Side-chain replacements in a nanobody directed at phenylalanine--tRNA ligase beta subunit

The chemical problem at this site is to cover a mixed surface, where a helix, a strand and a loop present hydrocarbon side chains alongside charges and backbone groups that are costly to bury unpaired. The target is the beta subunit of phenylalanine--tRNA ligase from Gammaproteobacteria, and the binder is a nanobody. All structures and reported effects come from computational prediction, not measurement.

Target sequence: MQKFGIKGKPIVCEILASAIAERPVTQAGEISKFPANNRDIAVVVDESVPAGEVLEACRKAGGNKLVAVNLFDVYRGSNLESGKKSLAISLTVQDNEKTLEENEINAVIQAVLAELATRFNAVLRD

Starting nanobody: QVQLQESGGGLVQSGGSLRLSCAASRNIFDALSMGWYRQAPGNQRELVASIMSGGYIRYVDSVKGRFTISRDIAENTVYLQMNSLNPEDTAVYYCKGTWYISSSQESYWGKGTQVTVSS

Modelled complex:
Amino acid sequence: MQKFGIKGKPIVCEILASAIAERPVTQAGEISKFPANNRDIAVVVDESVPAGEVLEACRKAGGNKLVAVNLFDVYRGSNLESGKKSLAISLTVQDNEKTLEENEINAVIQAVLAELATRFNAVLRD
Amino acid sequence: QVQLQESGGGLVQSGGSLRLSCAASRNIFDALSMGWYRQAPGNQRELVASIMSGGYIRYVDSVKGRFTISRDIAENTVYLQMNSLNPEDTAVYYCKGTWYISSSQESYWGKGTQVTVSS
């Protein structure tokens, strides 16, 4: 049986210790971290497009609410057109001041997709 | 389960115009992308035009300047205005919509509408 606090406690505790030291009101036990929202995209680009450039473009286009960008799959199967590859990318969207509404999350995703379409001729995978 | 229903296809003379409509059962304001694809006999399905919810529009080169994709959020419908049609535009035209289901994108297709352009 693993200890329950290991799973999420170390990160939250480190953040809270910093916040508690600065904010007397927070000694009342409130935690101000708002939820992160994960959305995956799968886009098809030419094989020649470096995945690192795609990820960096995501980070720049997503702005300060896009807190993480991770590539988790590269697919080159036969159901793609020759010379193409599919990149599966996890986008983590968060605002430190509020819980994001769905339309606000979608705006970040759309900014990313528009940038990838413009720079790399990327299309959403079927 | 999202349903997409195309209409507006038919037979038209070369140089003519048609407007295709795609009615969606899910709010298109929330769609990642709405688009039109076409498939002629013996060919693979190809993109014709797409519009993302942020307004970015893409056309395949062969239809630029002749076709216009648009959407009406209030009517929850996507359109494809097709002008200056030629016989090479003959195909079944399909509406495609992409939404998030939880954290993953999912795409849905209509059943298609036939467009036939006679010389």

Numbering is sequential along each chain, not by an antibody scheme. The target's helix runs through Asn106 to Thr118, its strand through Asn38 to Ala42, and its loop through Asn121 to Asp126. Each trial alters the baseline, the best nanobody so far, whose binding loops are called CDR1, CDR2 and CDR3.

Trial 1 makes Ser103Gly in CDR3, where serine forms a backbone-to-backbone hydrogen bond with target Asp40. On this prediction, binding would be much weaker. No reliable pose emerges. Glycine can form the same bond, so its extra flexibility may be the cost.

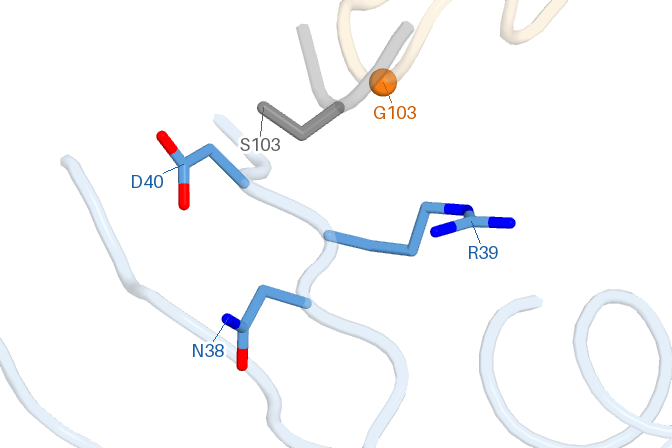
Ser103Gly near target Asn38, Arg39 and Asp40, with the old side chain gray, the new one orange and target residues blue. The close-ups each come from a single predicted structure, whose polar contacts are dashed; the discussion ignores those that don't recur across predictions.

Trial 2 makes Tyr100Phe in CDR3. Tyrosine rests against target Arg39, Asp40 and Ile109 and hydrogen-bonds to the Asp40 backbone. The modelled interface is plausibly far more stable, and this variant becomes the baseline. Phenylalanine gives up that bond and lies against target Arg39, Ile41 and Ile109, while binder Leu32 gains contact with target Leu113. A wholly nonpolar ring probably suits the isoleucines better than one bearing a hydroxyl.

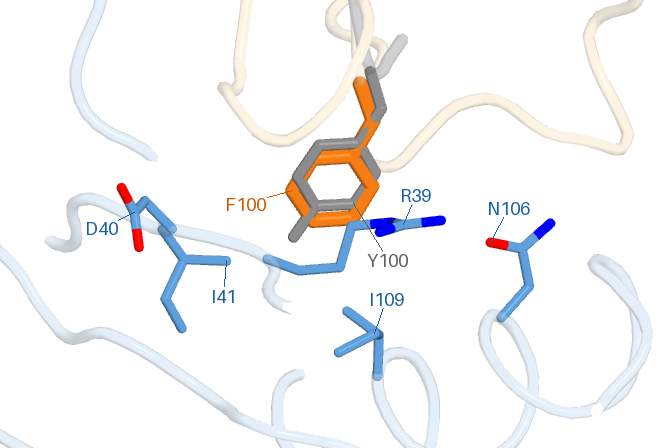
Tyr100Phe near target Arg39, Asp40, Ile41 and Ile109.

Trial 3 tests Ser103Asn, at the serine paired with the backbone of target Asp40. The prediction places it about level with the baseline, which stays. Asparagine preserves the pairing, touches target Asn38 and hydrogen-bonds to Arg39. These additions may only repay the cost of displacing water.

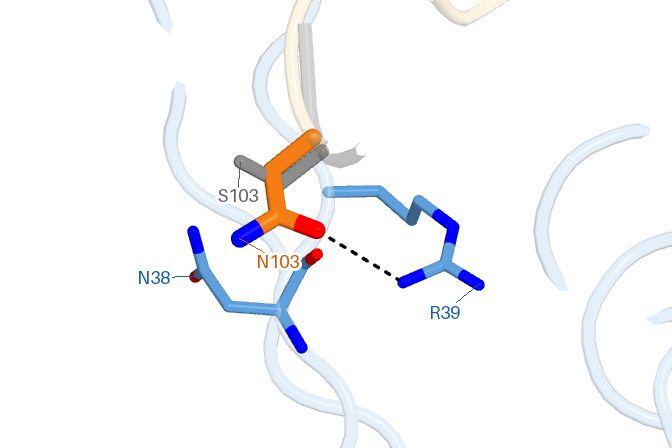
Ser103Asn near target Asn38 and Arg39.

Trial 4 applies Phe100Ser to the ring lying against target Arg39, Ile41 and Ile109. It yields a much looser predicted binder and is dropped. Serine only grazes Arg39 and Ile109, and is probably too small and polar to cover this patch.

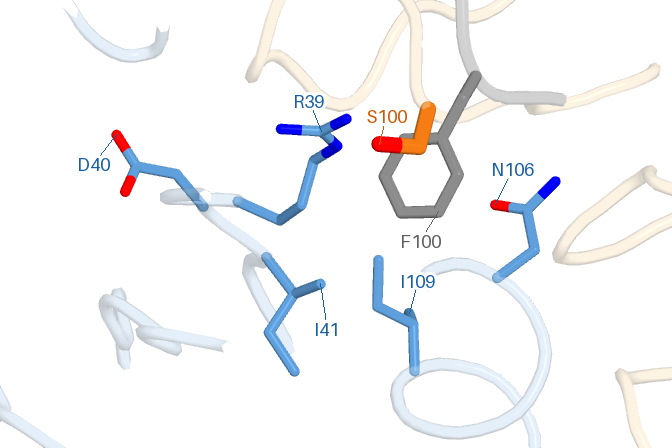
Phe100Ser near target Arg39, Ile41 and Ile109.

Trial 5 makes Gln105Phe in CDR3. Glutamine contacts target Ile41 and Ala42 and hydrogen-bonds to the backbones of Ala42 and Arg125. The computed verdict is a probable large impairment, so glutamine stays. The variant has no dependable pose. A phenyl ring cannot supply the amide's bonds linking the target's strand and loop, which may explain the loss.

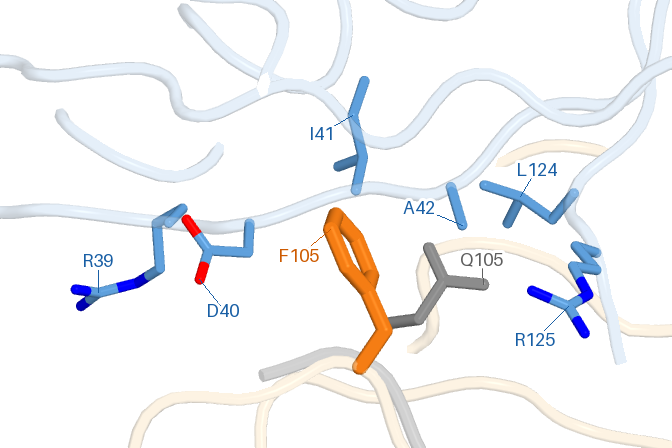
Gln105Phe laid onto the baseline pose, near target Ile41, Ala42 and Arg125.

Trial 6 combines Ser33Glu in CDR1 with Gly54Ala in CDR2. The old residues brush target Leu124 and Gln110, respectively. Predicted affinity rises, and both replacements enter the baseline. Glu33 still only skims Leu124, whereas Ala54 sits against Gln110 and bonds to it through its backbone. Binder Leu32 also gains a backbone bond to target Gln110, while binder Arg58 loses its bond to target Asn121. A closer fit to the helix may help, but neither replacement can be credited alone.

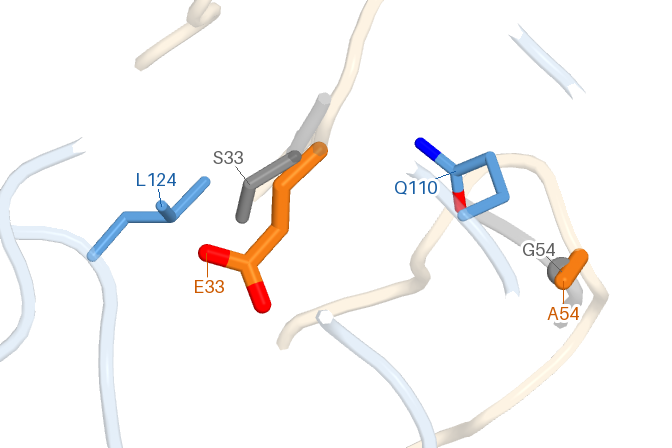
Ser33Glu and Gly54Ala near target Leu124 and Gln110.

Trial 7 makes Arg58Val in CDR2, where arginine hydrogen-bonds to the backbone of target Ala122. On this prediction, binding would be far weaker, and the baseline stands. Valine makes no lasting contact with the target, presumably lacking both the reach and a side-chain donor for that carbonyl.

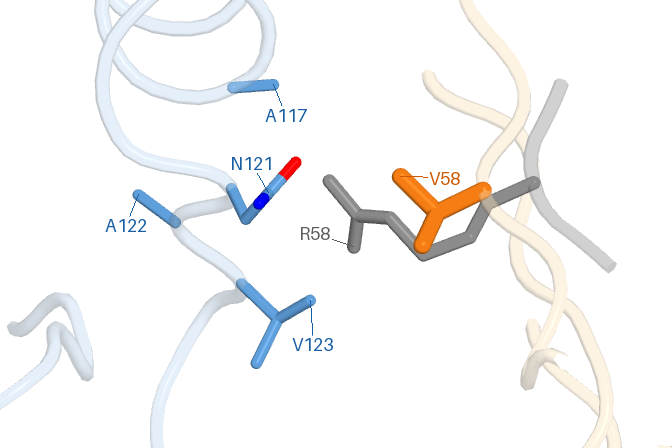
Arg58Val near target Asn121, Ala122 and Val123.

Trial 8 pairs Phe100Asn with Gln105Glu. Phenylalanine covers target Arg39, Ile41 and Ile109, while glutamine touches Ile41 and Ala42 and bonds to the backbones of Asp40, Ala42 and Arg125. The modelled interface is plausibly far less stable, and neither replacement is kept. No credible pose is found. Asparagine brings polarity to a nonpolar patch and glutamate exchanges a donor for a negative charge, so either or both could be responsible.

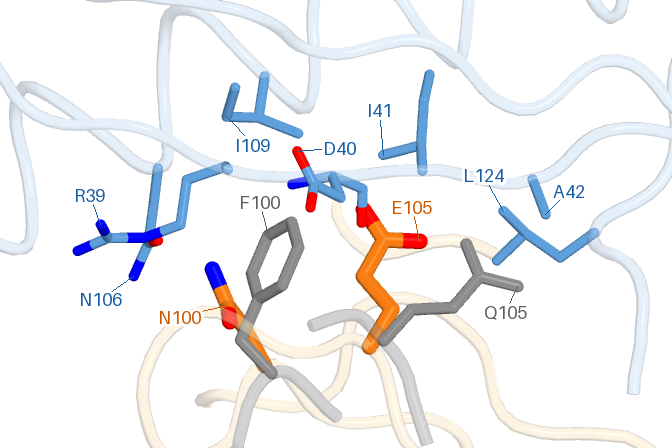
Phe100Asn and Gln105Glu laid onto the baseline pose, near target Arg39, Ile41, Ala42 and Ile109.

Trial 9 makes Ser53Gly in CDR2, where serine leans on target Gln110. The prediction places it above the baseline, and it is carried forward. Glycine hardly meets Gln110, but other contacts shift. Binder Ala31 gains a backbone bond to Gln110 as Leu32 loses its own, binder Met52 moves from target Ala114 to Ala117, and binder Tyr56 reaches target Thr118. Removing the side chain may let these loops settle better along the helix.

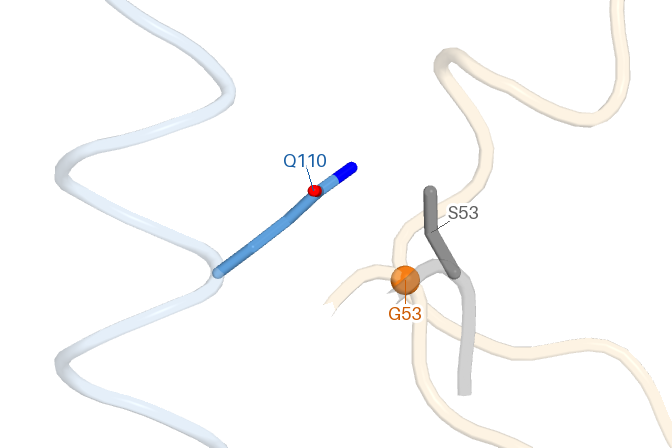
Ser53Gly near target Gln110.

Trial 10 applies Arg58Met to the arginine bonded to the backbone of target Ala122. It yields a much looser predicted binder and is set aside. Methionine lies against target Ala117, Asn121 and Val123 without that bond, suggesting that length and packing cannot substitute for a donor.

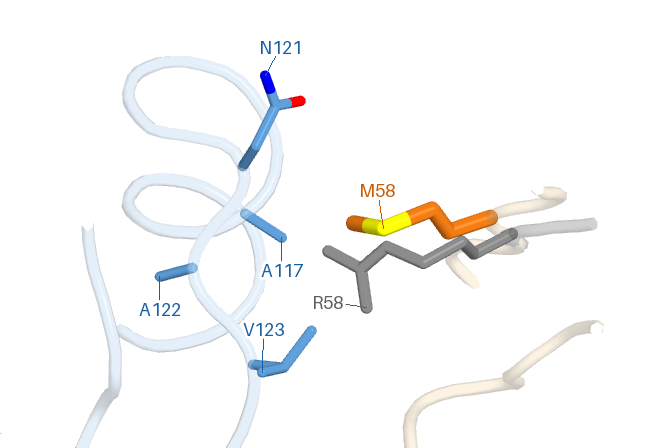
Arg58Met near target Ala117, Asn121, Ala122 and Val123.

Trial 11 combines Leu32Pro in CDR1 with Ser103Gly. Leucine touches target Leu113, and serine pairs with the backbone of target Asp40. The computed result is a probable impairment, leaving the baseline in place. Both contacts persist, and binder Asp30 gains a bond to target Asn106, but binder Ala31 and Tyr56 lose their contacts with target Gln110 and Thr118. Altered backbone preferences in either loop could be the cause.

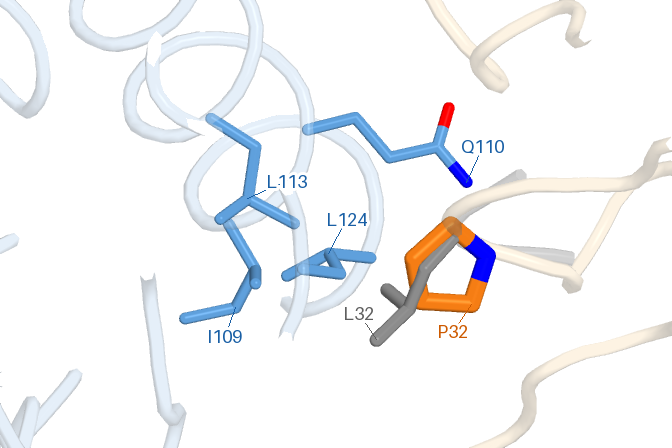
Leu32Pro near target Ile109, Gln110, Leu113 and Leu124.

Trial 12 tests Arg58Asn, again at the donor to the backbone of target Ala122. Predicted affinity falls sharply, and arginine is retained. Asparagine finds no stable target contact. It can donate hydrogen bonds but is probably too short, so this position appears to need reach and a donor together.

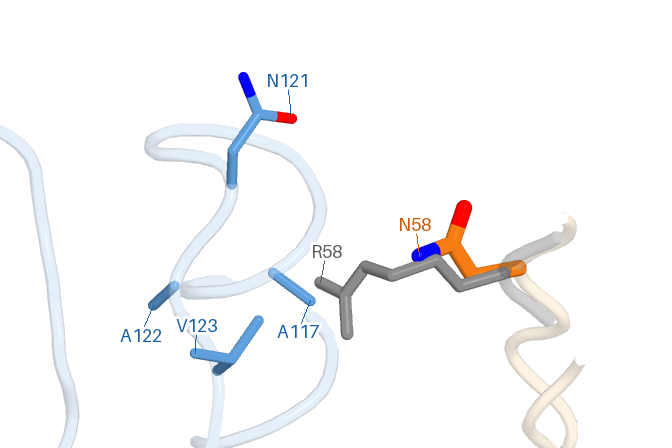
Arg58Asn near target Asn121, Ala122 and Val123.

Trial 13 pairs Phe100Lys with Ser102Ala in CDR3. The ring covers target Arg39, Ile41 and Ile109, and the serine grazes Arg39. On this prediction, binding would be much weaker, and both are discarded. The pose is unresolved. A positive charge beside the target's arginine and isoleucines is a plausible liability, although its effect is not isolated.

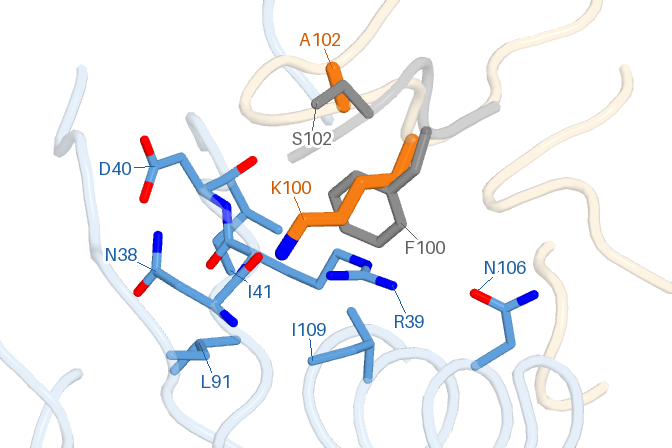
Phe100Lys and Ser102Ala laid onto the baseline pose, near target Arg39, Ile41 and Ile109.

Trial 14 combines Asp30Ser in CDR1 with Ser102Tyr. Aspartate lightly touches target Asn106 and Gln110, and serine skims target Arg39. The modelled interface is plausibly about as stable as before, so the baseline is unchanged. Ser30 forms a backbone bond to Asn106, and Tyr102 remains marginal. Binder Ser107 gains a bond to target Asp126, while binder Tyr56 leaves target Thr118. Both replaced positions seem peripheral.

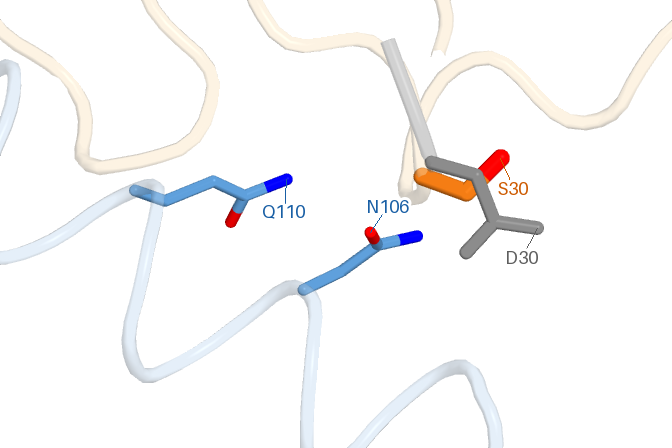
Asp30Ser near target Asn106 and Gln110.

Trial 15 combines Phe29Val in CDR1 with Phe100Val. Phe29 bonds to target Gln110 through its backbone, and Phe100 covers target Arg39, Ile41 and Ile109. The prediction puts the pair roughly level with the baseline, and it is not adopted. Val29 keeps the backbone bond. Val100 contacts only Arg39, but binder Leu32 now reaches target Ile109, and binder Asp30 and Ser103 gain bonds to target Asn106 and Asn38. A smaller nonpolar residue may be tolerable at position 100 when other contacts compensate.

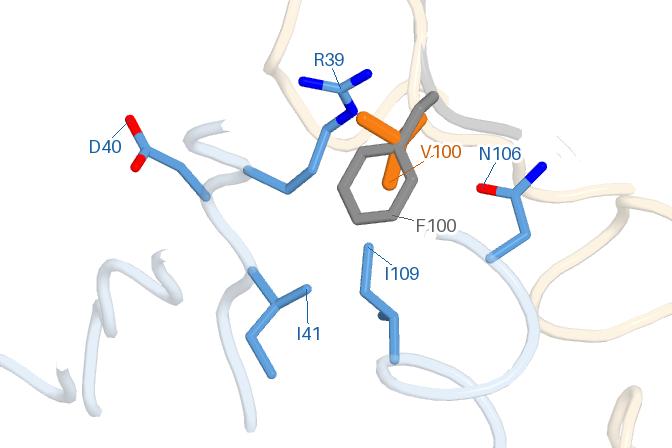
Phe100Val near target Arg39, Ile41 and Ile109.

The best design overall is the baseline from trial 9, carrying Ser33Glu, Ser53Gly, Gly54Ala and Tyr100Phe. It is predicted to bind far better than the starting nanobody, with a confidently modelled interface.

Final nanobody: QVQLQESGGGLVQSGGSLRLSCAASRNIFDALEMGWYRQAPGNQRELVASIMGAGYIRYVDSVKGRFTISRDIAENTVYLQMNSLNPEDTAVYYCKGTWFISSSQESYWGKGTQVTVSS

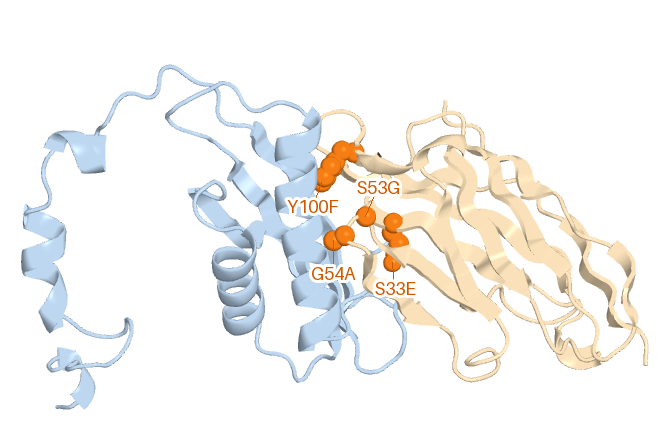
The final complex, with the target pale blue, the binder pale orange and side chains that differ from the start as orange spheres.

For this target, the predictions favor a nonpolar side chain at binder position 100, with phenylalanine covering target Arg39, Ile41 and Ile109. They also favor long polar side chains that reach the target's backbone: Arg58 for Ala122, and Gln105 for Ala42 and Arg125. Serine or asparagine at binder position 103 suits the pairing with target Asp40. Near target Gln110, they favor glycine at binder position 53, with Ala54 supported only in combination with Glu33. Binder Leu32, Met52 and Tyr56 cover the helix, while binder Thr98 meets target Leu124 and binder Lys96 forms a salt bridge with target Asp126, though none of these is varied alone. The predictions argue against polar or charged residues at position 100, short or nonpolar residues at 58, glycine at 103, and loss of the amide at 105.